Minibinder design against a DUF5063 domain-containing protein from Bacillaceae

Target sequence, possibly one domain of the full protein: MESGEVMELAELAKKYCNLVESLASSNVLDELTNIASSLSELYSKVLKLPQVESDSTDIPEVTVSRPKLSFDKYECYWEIFEPYKLEEATCSSLSDDILDIYQDIKKGLLQYEGNEKGEAIWHWHFHFYTHWVNHVVDALHALHSIIQNHQFDVD

Starting binder, 89 residues: SRRLREMQRGYKRILILVMRARVRPLTEEEMARIREILAELADDEFETGMEVKRLLNRYLNGGEVSLNEVIAALIFHIRYLNFQIRKAQ

Folding the sequences together gives this model.
């Protein structure tokens, strides 16, 4: 992988983490477009990451702070676990999506800033496919619905 | 629940080992470790978990199962367990 691609992902990771950390002191509903844009950029960039090897046989447990966040009346939305199967929809938490993504991305970012770039790339790639990629897609669907319903509510 | 998280961790550990087969054959030690973790997951009765165990056993025994099928089944079940963990909260 070229170092430019990794640098770009690290910048996007910083942007997302900073945005999420700032949401605790801002009106979350004013930031919907910024959240959706940041998630879209992360999704696109991680899809292009090369697969790297790790010598680890286990996943280290690292604790990252979980900012307090709520989307009020938009907090619960309907999710189908697998779109190619006929399954009952369930109520999922938009704030959990945002924060689960944040914690996984932040763990990799801490490794990157600690000069462990190979482990950061591996961490982002592995957890993308096993965990946070679905949260990104589900959250984007929910966010799009909110944004589209308020697309023309400008004064 | 705690048991759902333990099961998910077990399948993630298996996936880490199985992913090594994309670039080189698994060692006997790696295959033995996978079998040990599978034994610890014997109480997993979810349909997707039983499918993972079936495919993985066939793969390890040289059956007609591609590596990609095993990886896909593992990822699917790990995602399913995450979904179950969130429902239990």
């Amino acid at each position: 992988m070229e170092s430019g691609e990794v640098m770009e992902l690290a910048e996007l990771a910083k942007k997302y983490c900073n945005l999420v950390e700032s949401l605790a002191s801002s009106n979350v509903l004013d930031e919907l477009t910024n959240i959706a844009s940041s998630l879209s950029e992360l999704y696109s960039k991680v899809l292009k990451l090369p697969q790297v090897e790790s010598d680890s046989t286990d996943i280290p447990e690292v604790t990252v702070s979980r900012p307090k966040l709520s989307f009020d009346k938009y907090e619960c939305y309907w999710e189908i676990f697998e779109p190619y199967k006929l399954e009952e929809a369930t109520c999922s938490s938009l704030s959990d999506d945002i924060l689960d993504i944040y914690q996984d991305i932040k763990k990799g970012l801490l490794q990157y800033e600690g000069n462990e770039k190979g482990e950061a790339i591996w961490h982002w790639h592995f957890h993308f496919y096993t965990h946070w990629v679905n949260h990104v897609v589900d959250a984007l669907h929910a966010l799009h619905s909110i944004i589209q319903n308020h697309q023309f509510d400008v004064d | 629940s705690r048991r759902l998280r333990e099961m998910q961790r077990g399948y993630k550990r298996i996936l880490i080992l199985v992913m090594r087969a994309r670039v080189r054959p698994l060692t006997e030690e790696e295959m033995a470790r996978i079998r040990e973790i599978l034994a610890e997951l014997a109480d997993d009765e979810f349909e997707t978990g039983m499918e993972v165990k079936r495919l993985l056993n066939r793969y390890l025994n040289g059956g007609e199962v591609s590596l990609n099928e095993v990886i896909a089944a593992l990822i699917f079940h790990i995602r399913y367990l995450n979904f179950q963990i969130r429902k239990a909260q």

The site includes an acidic loop on the target, from Gln51 to Glu61, and a helical stretch bearing Trp122, Phe126, Tyr129, Thr130 and Asn134. Target Glu79, Phe81, Glu82 and Thr90 form a further patch, with Asp97 nearby. The starting binder sets helix 1 against the acidic loop and target Phe126, and helix 4 against target Phe81, Thr130 and Asn134.

All structures and binding outcomes here are computed, and none is measured in the lab. Each design is made from the best one so far, called the parent, and compared with it. Mutations are always in the binder.

Design 1. Binding by the Arg79Phe variant is predicted to resemble that of the parent. Binder Arg79, in helix 4, rests on target Phe81 and hydrogen-bonds to Asn134. The phenyl ring cannot make that bond, but it lies across a wider area of the target, adding Tyr129, Thr130, His131 and Val133. The extra packing may simply offset the lost polar contact. The starting binder remains the parent.

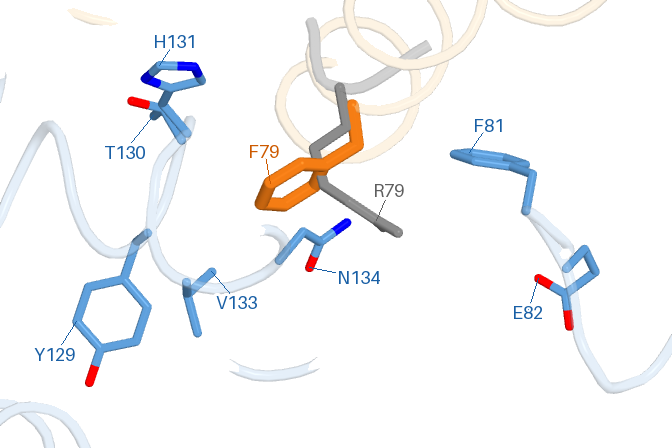
Arg79Phe beside target Phe81, Tyr129, Thr130 and Asn134, with the old side chain in gray, the new one in orange and target residues in blue. These views use one predicted model apiece and draw its polar contacts as dashes; the text counts only contacts that most of the models share.

Design 2. The Phe76Glu variant is expected to engage the target as strongly as the parent does. Binder Phe76, also in helix 4, packs against target Phe81, whereas glutamate only grazes it. Binder Ile16 also loses touch with target Ile59. These losses have no clear cost, which suggests that the ring at 76 contributes little here. The mutation is not kept.

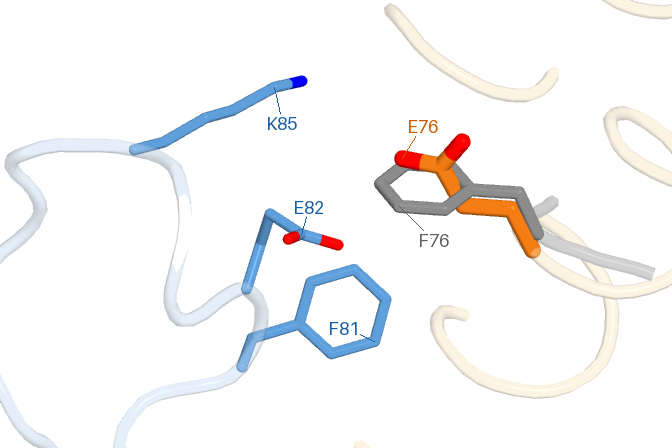
Phe76Glu with target Phe81, Glu82 and Lys85.

Design 3. Carrying Arg79Gln, the binder forms a stronger predicted interaction than the parent. Glutamine gives up arginine's hydrogen bond to target Asn134 and makes one to the backbone of Tyr129, while fitting against Phe81, Thr130, His131 and Asn134. Its neighbours join in: binder Ile75 now meets target Tyr129, and binder Asn82 bonds to the backbone of target Thr130. The shorter amide seems to combine packing with a well-placed hydrogen bond, letting helix 4 seat more fully. This design becomes the parent.

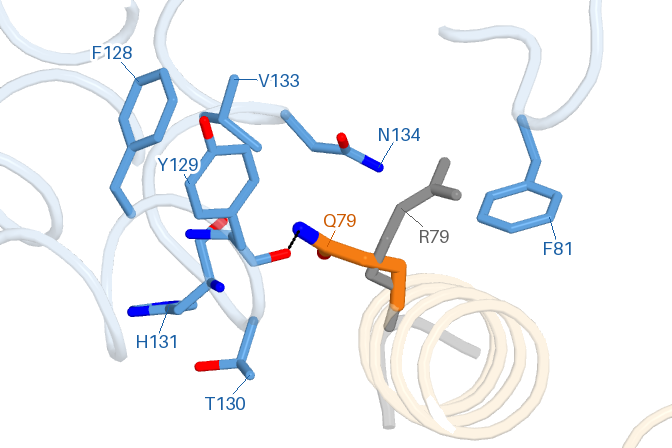
Arg79Gln among target Phe81, Tyr129, Thr130, His131 and Asn134.

Design 4. With Gln79Ile and Phe83Val together, modelled binding drops. Isoleucine still touches target Phe81, Thr130 and Asn134, but loses His131 and cannot bond to the Tyr129 backbone. A turn further along helix 4, binder Phe83 covers target Glu79, Phe81 and Thr90, and the smaller valine reaches only Phe81. Either loss could account for the decline, and neither mutation is kept.

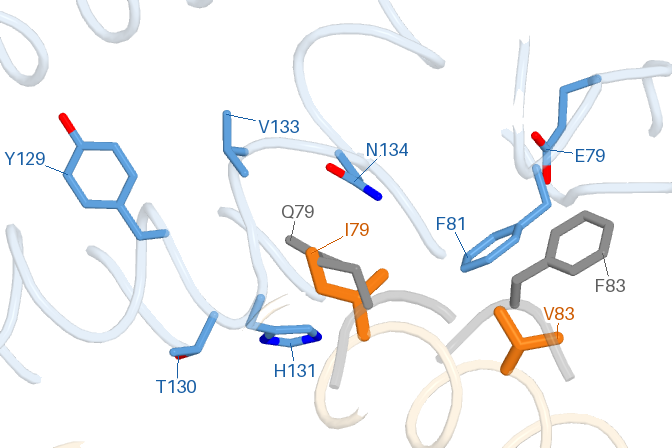
Gln79Ile and Phe83Val with target Glu79, Phe81, Tyr129, Thr130 and Asn134.

Design 5. Predicted binding by the Gln79Tyr, Tyr80Phe and Arg86His variant falls far behind that of the parent. No reliable bound arrangement emerges, so only the old contacts can be read. The mutations remove the glutamine that bonds to the target backbone, the hydroxyl of a ring resting on target Phe81, and an arginine that forms salt bridges with target Glu79 and Asp97. Histidine is shorter and mostly uncharged, so losing those bridges is a plausible cause, though the effects cannot be separated. The parent stands.

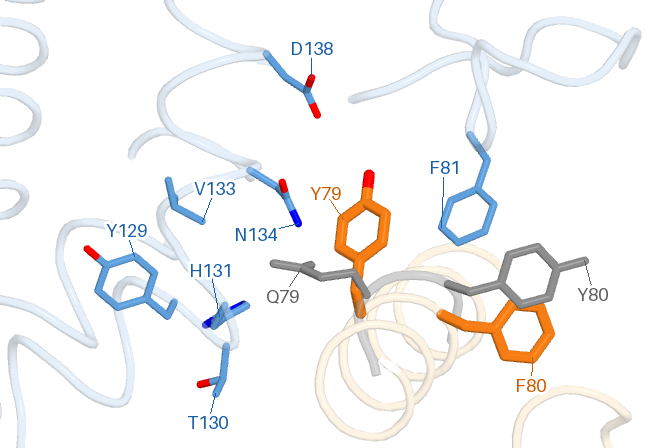
Gln79Tyr and Tyr80Phe near target Phe81, Tyr129, Thr130 and Asn134.

Design 6. The variant with Lys12Phe and Gln79Met is computed to engage the target far less strongly than the parent. Its placement on the target is uncertain. In the parent, binder Lys12 in helix 1 lies against target Phe126. Phenylalanine puts a rigid, uncharged ring there, close to the acidic loop, while methionine lacks the amide that Gln79 uses for hydrogen bonding. Either may be responsible, and both are dropped.

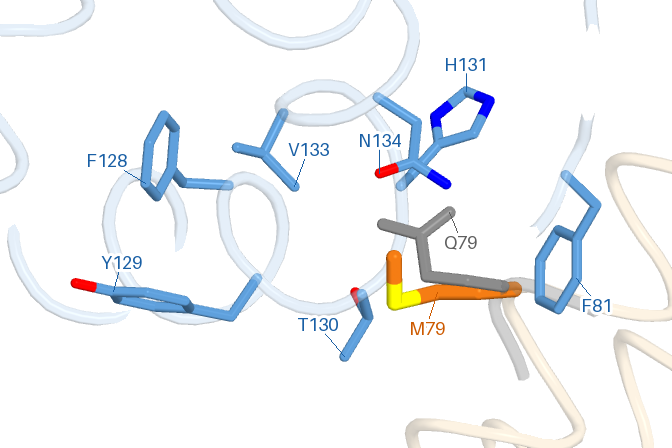
Gln79Met with target Phe81, Tyr129, Thr130, His131 and Asn134.

Design 7. Carrying Gln8Arg, Arg20Lys and Glu64Asp, the binder makes a stronger modelled interaction than the parent. In this parent, binder Arg20 in helix 1 only brushes target Thr57, whereas lysine hydrogen-bonds to the backbone of target Ser54 and Ser56. Its compact charged tip probably suits the loop's carbonyl oxygens. Binder Arg9 also gains a salt bridge with target Glu61. Positions 8, in helix 1, and 64, in a loop, make no lasting contact before or after. Lys20 is thus the likeliest contributor, but it is not tested alone. All three mutations carry forward.

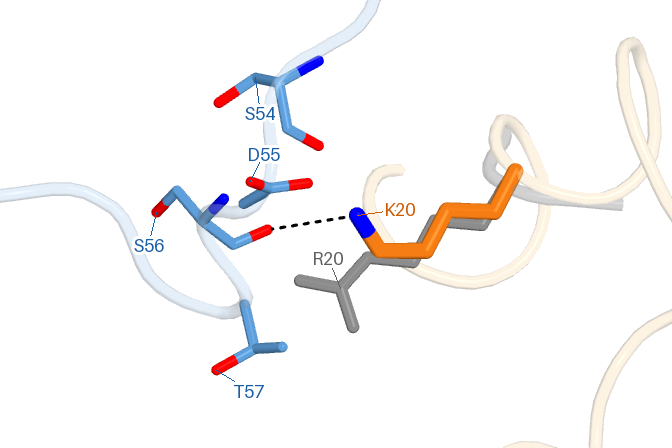
Arg20Lys beside target Ser54, Asp55, Ser56 and Thr57.

Design 8. With Ser66Asp and Phe83His, predicted binding rises. Binder position 66 sits in a loop and has no stable target contact in either form. Histidine at 83 keeps a ring against target Phe81 and Thr90, and turns simple packing on target Glu79 into a hydrogen bond. Binder Arg86 shifts too, losing its bonds to target Glu79 and His135 and gaining one to Ser92. A polar ring plausibly suits this partly aromatic, partly acidic patch, although Asp66 may share the credit. Both mutations enter the parent.

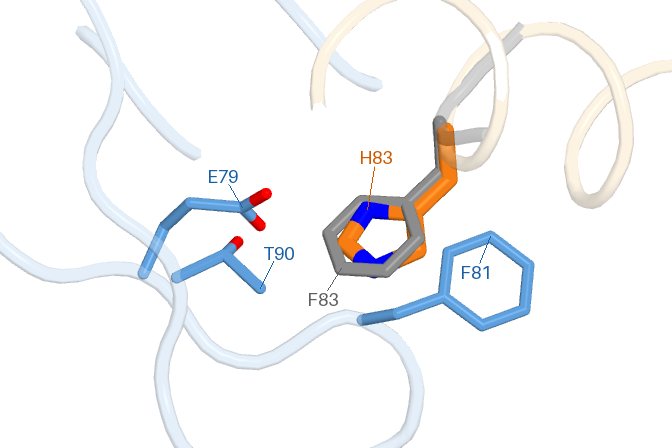
Phe83His against target Glu79, Phe81 and Thr90.

Design 9. Binding by the Leu15Arg and Gln89Arg variant is expected to trail that of the parent by a wide margin. The complex has no dependable geometry. In the parent, binder Leu15 in helix 1 packs against target Phe126, while the terminal Gln89 hardly reaches target Asp96. Forcing a charge into a hydrophobic contact is the more likely problem, though this pair does not prove it. Neither mutation is retained.

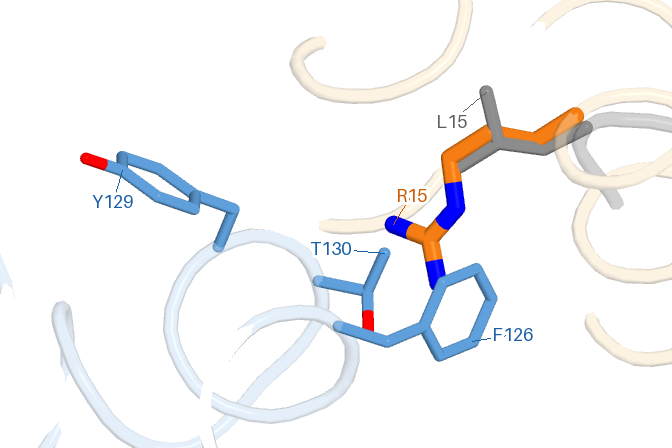
Leu15Arg, laid onto the parent's pose, with target Phe126, Tyr129 and Thr130.

Design 10. The variant with Phe76Tyr and His83Phe engages the target about as strongly as the parent in the prediction. Tyrosine keeps the contact with target Phe81 and adds a hydrogen bond to Glu82. Phenylalanine at 83 packs against target Glu79 but cannot hydrogen-bond to it. Binder Arg86 trades its bond to target Ser92 for bonds to Glu79, Asp96 and His135. Gains and losses may cancel, and the parent is unchanged.

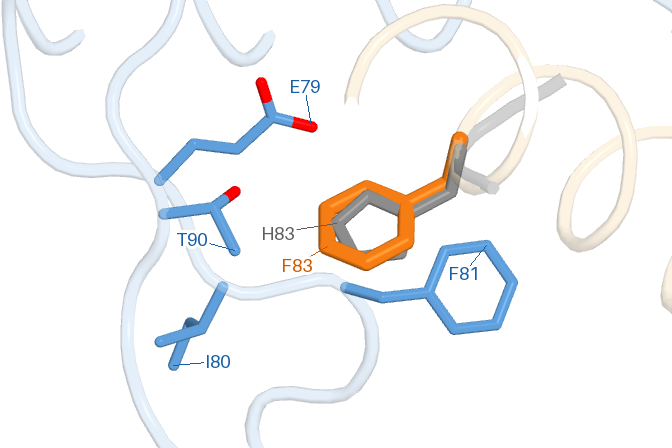
His83Phe with target Glu79, Ile80, Phe81 and Thr90.

Design 11. Carrying Arg13Lys, Tyr80Glu and Gln89Ser, the binder forms a weaker computed interaction than the parent. Binder Arg13 in helix 1 makes a salt bridge with target Asp58, which the shorter lysine scarcely reaches. Glutamate at 80 gives up most of tyrosine's contact with target Phe81, and binder Phe76 loses its hold on that ring too. Serine at 89 removes only a marginal contact with target Asp96. The lost bridge and aromatic packing are both credible causes. None of these mutations is kept.

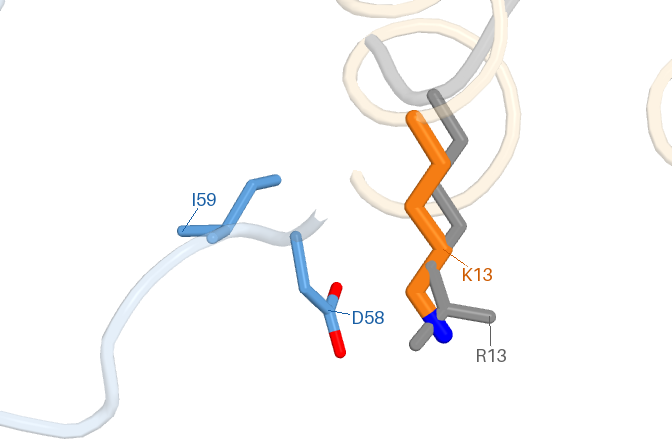
Arg13Lys next to target Asp58 and Ile59.

Design 12. With Arg22Gln and His83Asp, modelled binding drops sharply. No trustworthy complex is available to inspect. In the parent, binder Arg22 in helix 1 hydrogen-bonds to target Gln51, and binder His83 to target Glu79. Aspartate would remove the ring and face that glutamate with a like charge. Repulsion is a reasonable inference, but the loss of Arg22 may also matter. The parent is retained.

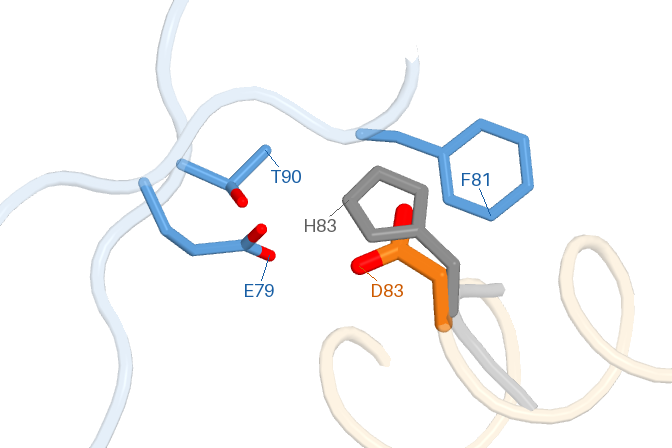
His83Asp, laid onto the parent's pose, with target Glu79, Phe81 and Thr90.

Design 13. Predicted binding by the Lys20Gln variant trails that of the parent. The hydrogen bonds from binder Lys20 to the backbone of target Ser54 and Ser56 disappear, and glutamine only skims Ser54. As the sole mutation, this shows that position 20 matters. A shorter, neutral side chain apparently holds the acidic loop less well, so lysine stays.

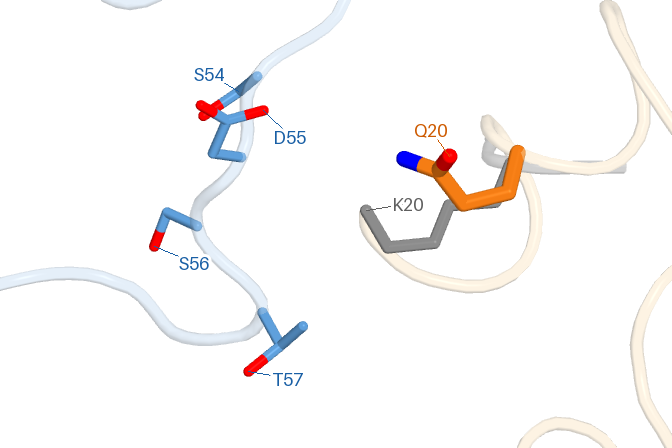
Lys20Gln beside target Ser54, Asp55, Ser56 and Thr57.

Design 14. The Phe76His variant is expected to engage the target as strongly as the parent. Histidine packs against target Phe81 as phenylalanine does and adds no hydrogen bond. Together with the earlier glutamate, this marks binder position 76 as tolerant. The mutation is not carried forward.

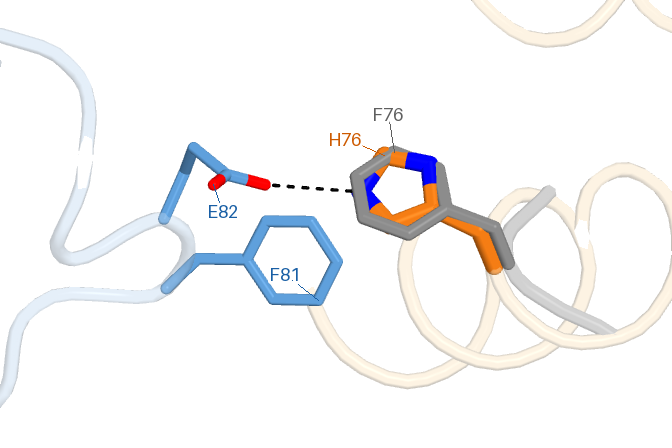
Phe76His with target Phe81 and Glu82.

Design 15. Carrying Val23Arg, Phe76Tyr and His83Phe, the binder forms a predicted interaction that roughly matches that of the parent. Binder Val23 in helix 1 merely rests on target Glu53, and arginine adds a salt bridge to it. Binder Tyr76 again bonds to target Glu82, and binder Met19 comes to lie on target Phe126. Against these gains, Phe83 forfeits the hydrogen bond to target Glu79, and binder Lys20 loses its bond to the target Ser54 backbone. The parent stays as it is.

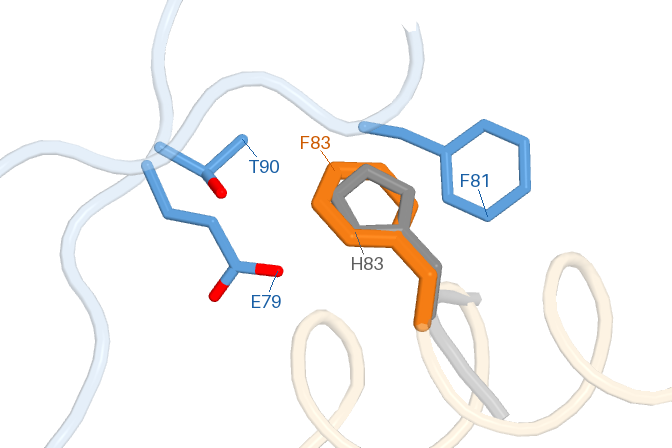
His83Phe beside target Glu79, Phe81 and Thr90.

Design 16. With Val23Arg and Phe76Tyr, computed binding rises. Binder Arg23 forms salt bridges with target Glu53 and Asp55 and takes over the Ser54 backbone bond from binder Lys20. Binder Tyr76 bonds to target Glu82 while still packing on Phe81, and binder Met19 again meets target Phe126. Both new side chains offer hydrogen-bond donors to acidic groups, and their shares of the gain are unresolved. This design differs from design 15 only in keeping His83, which supports histidine over phenylalanine there. Both mutations are kept.

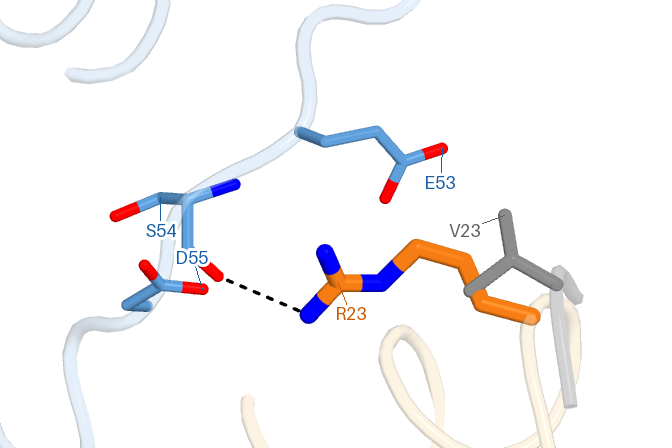
Val23Arg with target Glu53, Ser54 and Asp55.

Design 16 is the best overall and is predicted to bind far better than the starting binder, with a confidently modelled interface. It carries Gln8Arg, Arg20Lys, Val23Arg, Glu64Asp, Ser66Asp, Phe76Tyr, Arg79Gln and Phe83His.

Final sequence: SRRLREMRRGYKRILILVMKARRRPLTEEEMARIREILAELADDEFETGMEVKRLLNRYLNGGDVDLNEVIAALIYHIQYLNHQIRKAQ

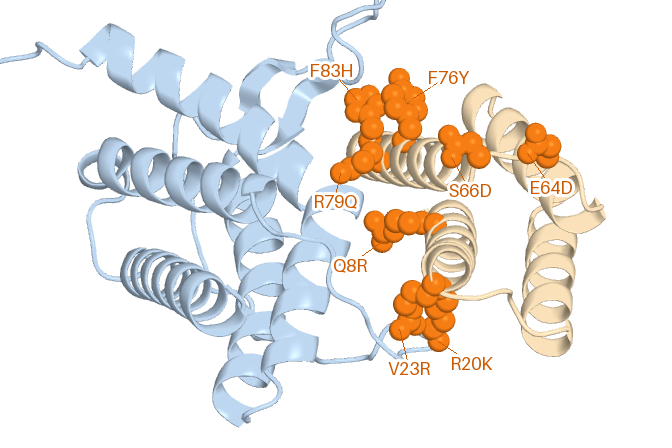
The final complex, with the target in pale blue, the binder in pale orange and side chains that differ from the start as orange spheres.

For this target, the predictions favor a helix 1 that presents long, positive side chains to the acidic loop: binder Arg13 at target Asp58, Lys20 at the loop backbone, and Arg23 at Glu53 and Asp55, with Arg22 reaching Gln51. Beside them, binder Leu15, Ile16 and Met19 provide nonpolar cover for target Phe126.

On helix 4, they favor side chains that both pack and hydrogen-bond. The clearest cases are glutamine at binder position 79, bonding to the target Tyr129 backbone, and histidine at 83, bonding to target Glu79. Binder Tyr80 rests on target Phe81, and Arg86 pairs with target Asp97 and Asp138. Position 76 is permissive, though tyrosine there can reach target Glu82.

The predictions argue against replacing Lys20 with glutamine, and give no reward for hydrophobic bulk at 79. On the weaker evidence of combined mutations, they also discourage a charge at 15, an aromatic ring at 12, acidic residues at 80 or 83, valine at 83, and shortening the arginines at 13, 22 and 86.